The target was the transferrin binding protein-like solute binding protein from Neisseria.

Target sequence: MTGEQKSYDFVLGDITPTSGSHAVPTSGTATYSGLSLISNIGGGAWSQGTSRFDVDFGRKTINGIVSTSPYTLNLSGNIDGASFNGDKDGISMKGNFYGPNAAELGGVFKGSAIEGDITNFTGSFGAKKQ

Starting nanobody (both chains numbered sequentially): QVQLVESGGGLVQAGGSLRLSCAASGFTFSLSSFHWYRQAPGKEREWVAAILPAFDDTHYADSVKGRFTISRDNAKNTVYLQMNSLKPEDTAVYYCNVHPITRSGRVEDYWGQGTQVTVSS

All structures and effects described here were computed, with each design judged at its predicted interface; none was measured.

## Step 1: positions 99 and 105

The starting design, the first reference, received two replacements in CDR3: H to R at position 99 and G to K at position 105. H99 had packed against target W46, and G105 had grazed target L35.

The pair was predicted to hurt binding badly and was dropped. The variant could not be placed on the target with confidence. Long, positive side chains may have suited these hydrophobic neighbors poorly, though either replacement could have been responsible.

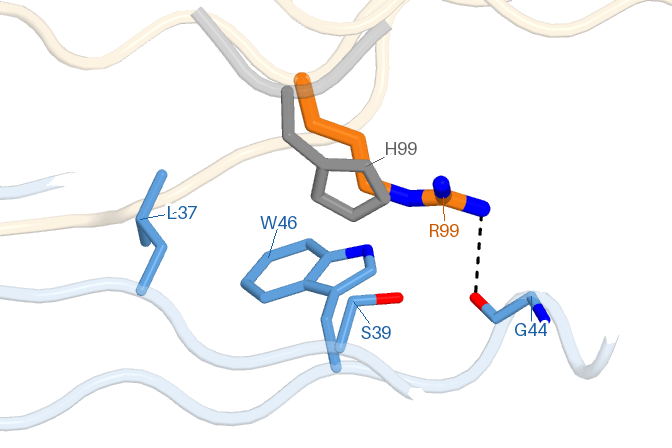
H to R at binder position 99, with the old side chain gray, the new one orange, and target L37, S39, G44 and W46 blue. These views use one predicted model apiece and draw its polar contacts as dashes; the discussion ignores those that don't recur across predictions.

## Step 2: position 109

The replacement was D to N at position 109 in CDR3, where the aspartate had rested against target W46.

Modeling suggested that the binder lost much of its affinity, so D109 stayed. No reliable pose emerged. Asparagine keeps roughly the shape of aspartate without its charge, so the starting pose may have depended on that charge, although the contact with tryptophan did not explain why.

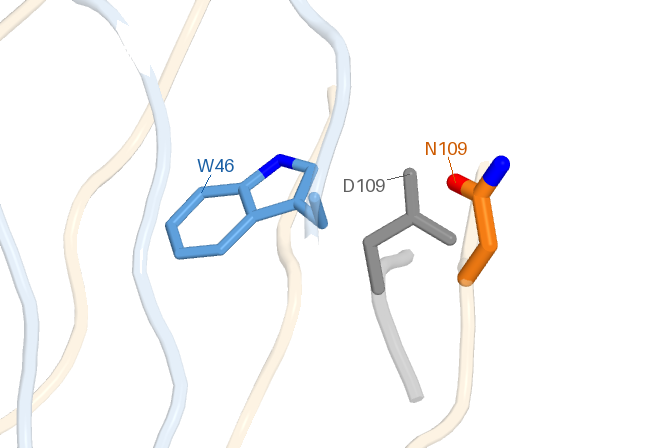
D to N at binder position 109, with target W46.

## Step 3: positions 33 and 109

This step combined S to D at position 33 in CDR1 with D to E at position 109. S33 had only brushed target T122, while D109 had lain against target W46.

The variant's affinity was estimated to be lower than the reference's, and it was set aside. The binder shifted, D33 packed against target W46, and E109 had no lasting contact. Keeping a negative charge at 109 was apparently not enough to preserve the arrangement in this pairing.

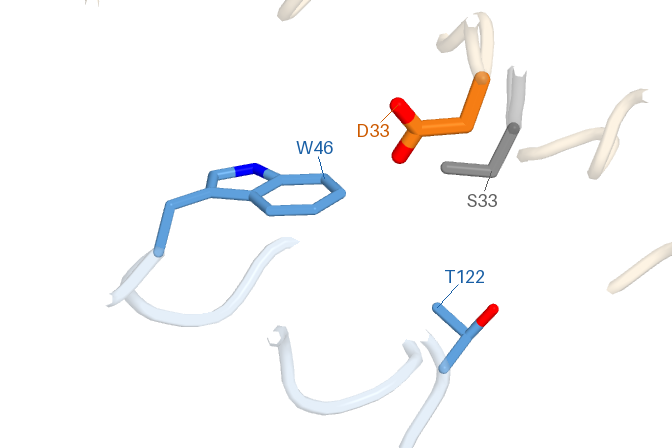
S to D at binder position 33, with target W46 and T122.

## Step 4: positions 100 and 107

CDR3 received P to F at position 100 and V to T at position 107. P100 had lightly touched target L37 and S124, and V107 had packed against target L37 and Q48.

The variant kept about the same predicted affinity, leaving the reference unchanged. In a shifted pose, F100 still only skimmed the same residues. Threonine, shaped like valine but bearing a hydroxyl, retained the packing and added a hydrogen bond to target Q48. That bond may merely have repaid the cost of taking the hydroxyl out of water.

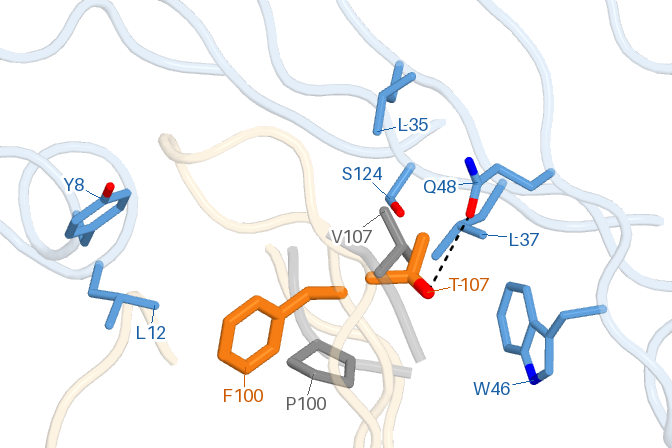
P to F at binder position 100 and V to T at 107, with target residues including L37, Q48 and S124.

## Step 5: positions 57 and 108

The replacements were D to S at position 57 in CDR2 and E to D at position 108 in CDR3. D57 had formed a salt bridge with target K110, and E108 had leaned on target K6.

Together they seemed very harmful to predicted binding and were discarded. The model found no convincing pose. Serine cannot form a salt bridge and aspartate reaches less far than glutamate, so either lysine contact might have suffered.

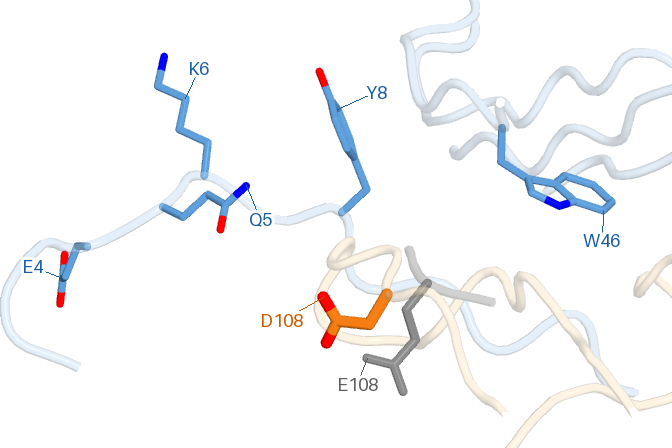
E to D at binder position 108, with target E4, Q5, K6, Y8 and W46.

## Step 6: positions 26 and 55

Here G to L at position 26 in CDR1 accompanied F to Y at position 55 in CDR2. G26 had no persistent contact, whereas F55 had lain across target S92, M93, K94, V108, F109 and K110.

Modeling pointed to a large loss of affinity, and neither replacement was kept. The variant's placement was uncertain. The patch under F55 may have had no room for a hydroxyl, or losing the flexible glycine may have distorted CDR1.

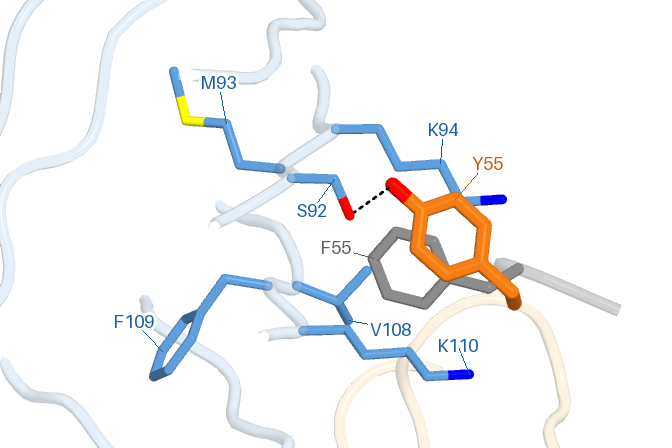
F to Y at binder position 55, with target S92, M93, K94, V108, F109 and K110.

## Step 7: positions 99 and 107

The binder received H to D at position 99 and V to P at position 107. H99 had contacted target W46, and V107 had contacted target L37 and Q48.

Estimated affinity fell far below that of the reference, which was retained. There was no trustworthy pose to inspect. As in step 1, a charged residue may have substituted poorly for the histidine ring, but proline could also have bent CDR3 out of shape.

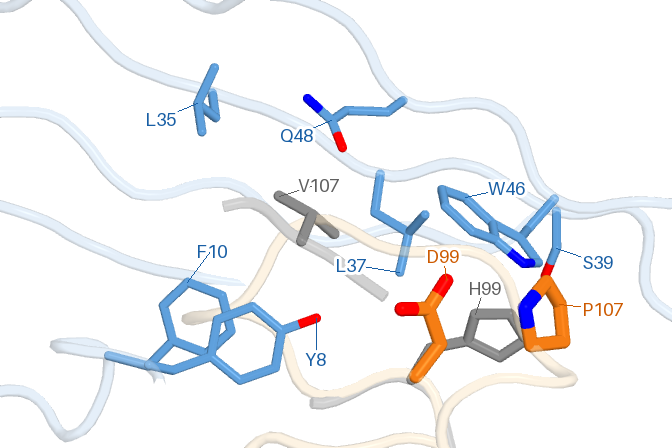
H to D at binder position 99 and V to P at 107, with the variant laid onto the earlier design's pose near target L37, W46 and Q48.

## Step 8: position 33

The replacement was S to N at position 33, where the serine had made only glancing contact with target T122.

The variant gained predicted affinity and became the reference. N33 formed a hydrogen bond to target T122, the pose shifted, and binder R103 lost its salt bridge to target E104. This lone replacement earned the credit, probably because its neutral amide reached farther than serine. Unlike the aspartate of step 3, it could donate a hydrogen bond as well as accept one.

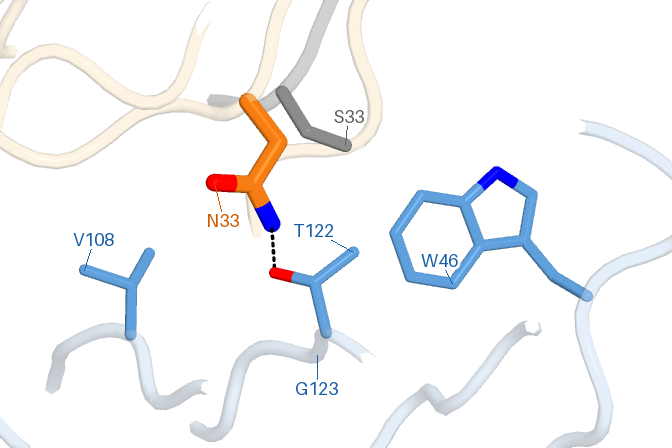
S to N at binder position 33, with target W46, V108, T122 and G123.

## Step 9: positions 53 and 110

This step paired P to V at position 53 in CDR2 with Y to V at position 110 in CDR3. Neither old residue consistently touched the target in the new reference, although Y110 had contacted target K6 and Y8 in the starting pose.

The pair was predicted to help binding, and both were carried forward. Neither valine made a stable contact, so the contacts did not explain the gain. An indirect effect on loop shape was possible.

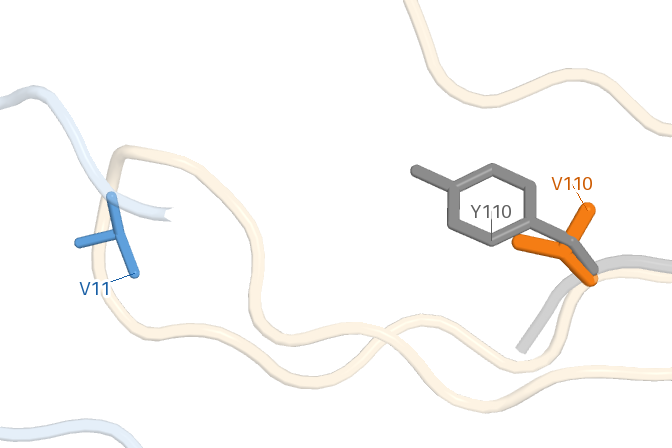
Y to V at binder position 110, with target V11.

## Step 10: position 28

The replacement was T to I at position 28 in CDR1. The threonine had been hydrogen-bonded to target Y98.

Modeling suggested that the binder retained its affinity, and T28 stayed. Lacking a hydroxyl, I28 packed against target L12 instead. Binder W47 and D109 gained contacts with target I41 and W46, respectively, while binder A54 lost its packing on target K94. The gains and losses apparently balanced.

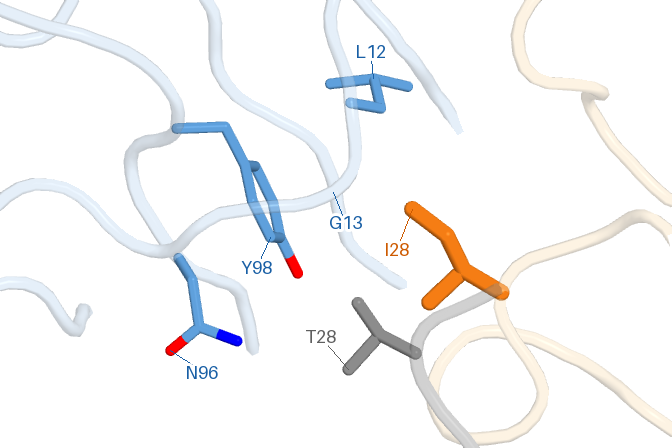
T to I at binder position 28, with target L12, G13, N96 and Y98.

## Step 11: positions 100 and 109

CDR3 received P to S at position 100 and D to N at position 109. P100 had grazed target L12, and D109 now had no regular target contact.

The variant's affinity was estimated to exceed the reference's, so it took over that role. S100 only brushed target L37 and S124, and N109 stayed clear. However, binder I101 gained packing on target L35 and a backbone hydrogen bond to target S124. Removing proline may have let its neighbor settle, though neither replacement was isolated here. N109, so costly in step 2, was acceptable in this setting, perhaps because the position had left the interface.

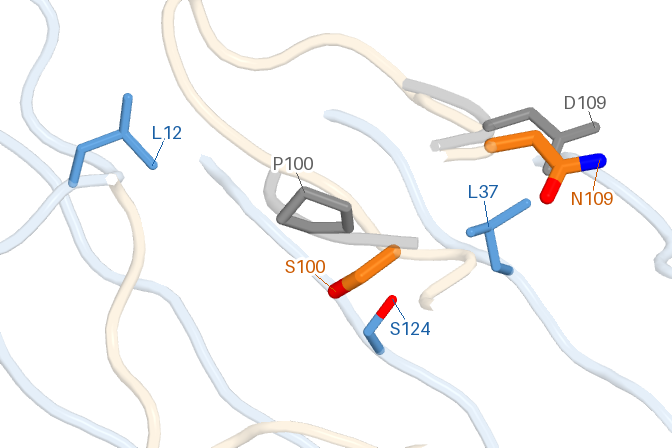
P to S at binder position 100 and D to N at 109, with target L12, L37 and S124.

## Step 12: positions 31 and 103

The replacements were L to V at position 31 in CDR1 and R to H at position 103 in CDR3. L31 had packed against target K94 and G95, and R103 against target L12.

The variant gained affinity in the model and became the reference. V31 touched the area around target K94 and Y98 only lightly. H103 packed against target G13 and Y98 and formed a hydrogen bond to target E104. Binder D57 added packing on target K110, while binder H99 lost a hydrogen bond to target W46. A compact polar ring plausibly suited this aromatic and acidic site, but the smaller valine may also have contributed.

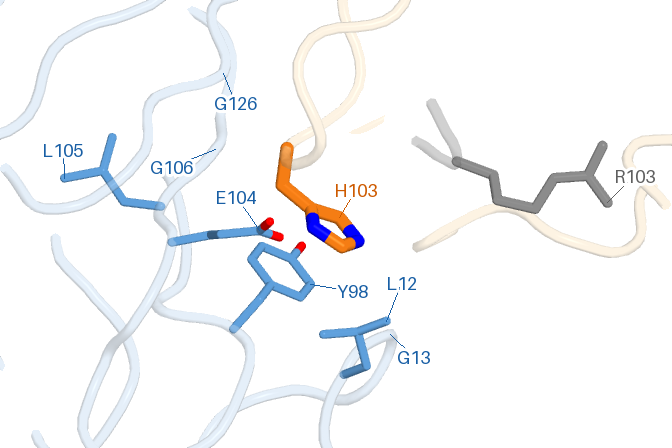
R to H at binder position 103, with the old binder laid onto the new pose near target L12, G13, Y98 and E104.

## Step 13: positions 101 and 103

This step combined I to F at position 101 with H to L at position 103. I101 had packed against target L35, S36, L37 and F125, with its backbone bonded to target S124. H103 had engaged target G13, Y98 and E104.

The pair seemed to hurt predicted binding and was not kept. F101 moved toward target Y98, G106 and G107, retaining F125. L103 touched target L12, G13 and E104, but its side chain could not hydrogen-bond. New bonds to the target, including one from the binder's G105 backbone to the backbone of target L35, apparently did not compensate.

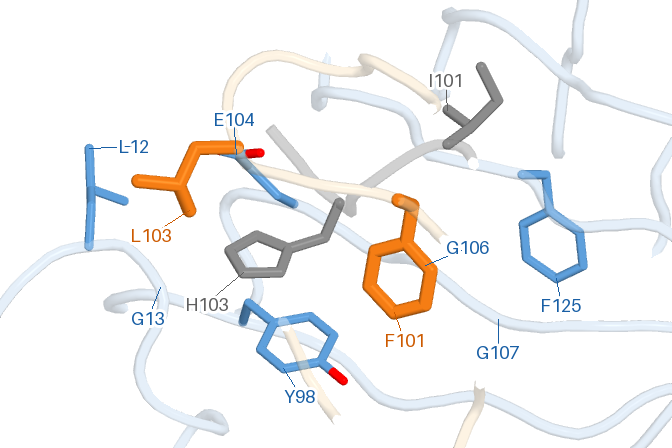
I to F at binder position 101 and H to L at 103, with target residues including Y98, E104 and F125.

## Step 14: positions 102 and 104

CDR3 received T to E at position 102 and S to R at position 104. T102 had skimmed target F125 and G126, and S104 had skimmed target E104 and K128.

Modeling suggested a loss of affinity, and the reference stood. The pose shifted, E102 made no lasting contact, and R104 formed a salt bridge with target D9. Meanwhile, binder I101 lost its bond to target S124 and binder H103 left target Y98. These losses probably outweighed the new salt bridge.

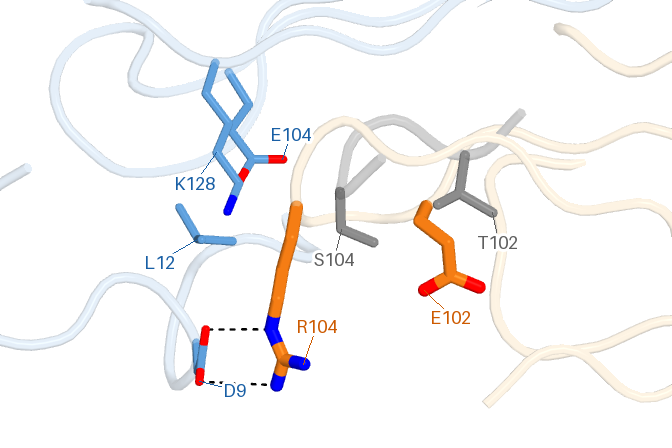
T to E at binder position 102 and S to R at 104, with target D9, L12, E104 and K128.

## Step 15: position 59

The replacement was H to Y at position 59 in CDR2, where the histidine had rested on target I41.

Estimated affinity was close to the reference's, so H59 remained. Y59 kept that contact and also reached target N120. Either ring seemed able to cover the isoleucine, and the extra reach brought no evident benefit.

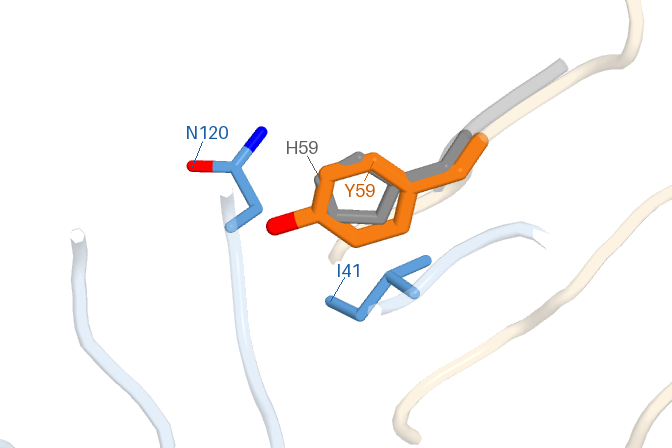
H to Y at binder position 59, with target I41 and N120.

## Step 16: positions 54 and 55

CDR2 received A to L at position 54 and F to S at position 55. A54 had packed against target K94 and bonded to it through the backbone. F55 had covered target S92 to K94 and V108 to K110.

The variant lost a great deal of predicted affinity and was dropped. L54 packed against target K94, G95 and V108 without the backbone bond, and S55 scarcely reached target K94 and V108. Binder T28 and N33 also lost their bonds to target Y98 and T122, though N33 found the backbone of target G123. Uncovering the patch beneath the phenylalanine was a likely cause, with the bulkier L54 another suspect.

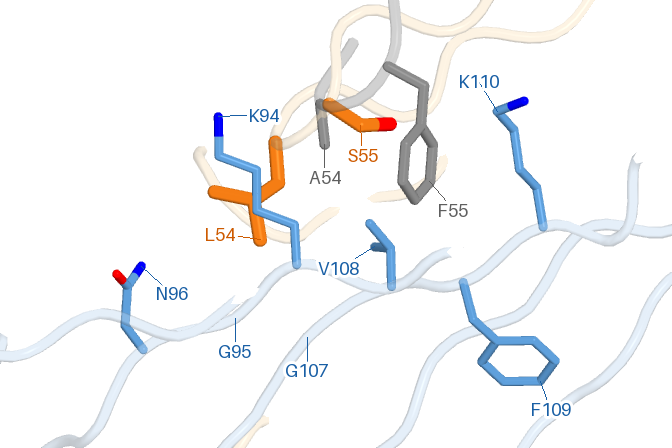
A to L at binder position 54 and F to S at 55, with target residues including K94, V108, F109 and K110.

## Step 17: positions 57 and 101

The replacements were D to W at position 57 and I to F at position 101. D57 had held the salt bridge to target K110, and I101 had lain along target L35 to L37 and F125.

The pair was predicted to hurt binding severely and was discarded. In a shifted pose, W57 packed against target I41 and K110 but offered no charge. F101 again turned toward target Y98, and binder H103 lost its hold on target Y98 and E104. The phenyl ring may have crowded out the histidine, compounding the loss of the salt bridge.

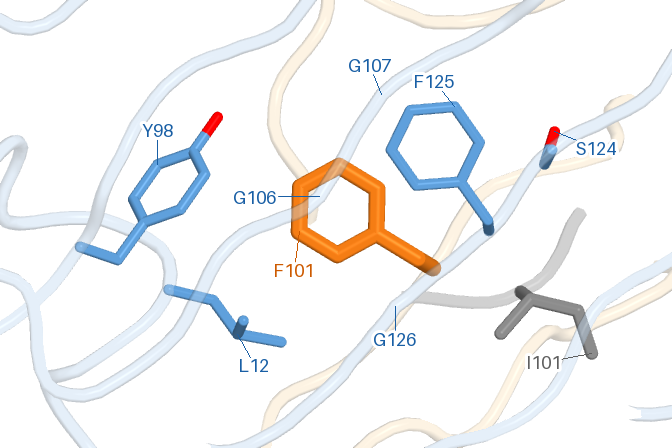
I to F at binder position 101, with target residues including Y98, G106, S124 and F125.

## Step 18: positions 31 and 55

The binder received V to I at position 31 and F to L at position 55. V31 had lightly touched target K94 to N96, Y98 and V108, and F55 had occupied its usual patch around target K94 and V108.

Modeling indicated a steep drop in affinity, and neither replacement was kept. I31 packed against target Y98, G106 and G107, and L55 retained most of the patch apart from target S92. Binder T28 and A54 lost their bonds to target Y98 and K94. Leucine may have been a poor substitute for a flat ring, or the larger I31 may have displaced its neighbors.

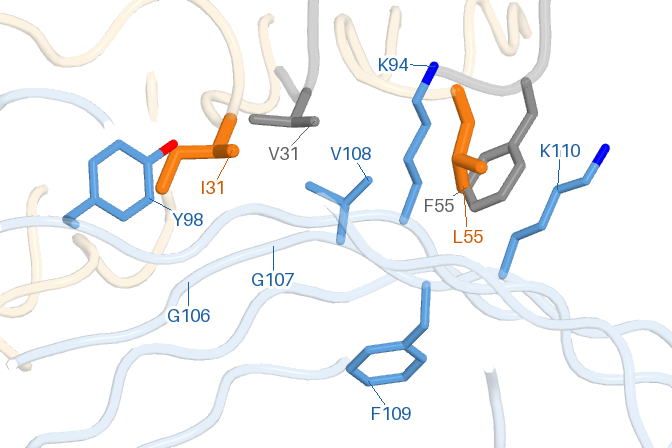
V to I at binder position 31 and F to L at 55, with target residues including K94, Y98, V108 and F109.

## The resulting design and what the target favored

The best design came from step 12. It had a confidently modeled interface and far better predicted binding than the start, and it carried V31, N33, V53, S100, H103, N109 and V110.

Final sequence: QVQLVESGGGLVQAGGSLRLSCAASGFTFSVSNFHWYRQAPGKEREWVAAILVAFDDTHYADSVKGRFTISRDNAKNTVYLQMNSLKPEDTAVYYCNVHSITHSGRVENVWGQGTQVTVSS

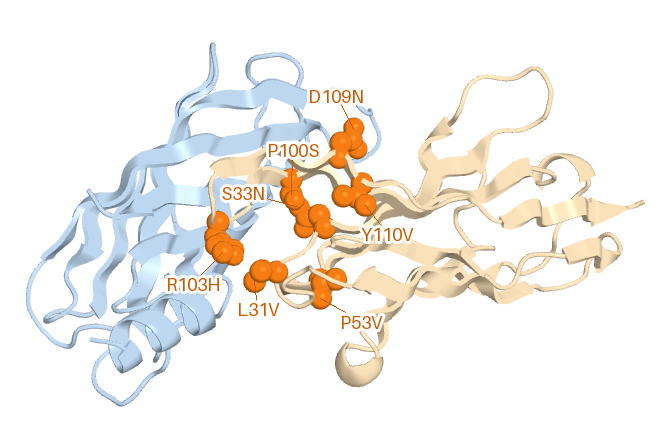
The whole final complex, with the target pale blue, the binder pale orange, and side chains that differ from the start as orange spheres.

In CDR1 and CDR2, the predictions favored a neutral amide at binder position 33 for target T122, the only gain traced to a single replacement. They also favored a small residue at 54 beside target K94, phenylalanine at 55 over the patch around target V108, and an acid at 57 facing target K110. In CDR3, they favored histidine at 99 against target L37 and W46, a branched aliphatic residue at 101 against target L35 to L37 and F125, and a polar ring at 103 between target Y98 and E104. Apart from position 33, these preferences rested on paired replacements and were less certain.

Binder positions 28 and 59 tolerated the alternatives tried, as did threonine at 107. The predictions argued against charged residues at 99, phenylalanine at 101, giving up F55 or D57, and adding long, charged side chains at 102 and 104 at the expense of the loop's existing fit.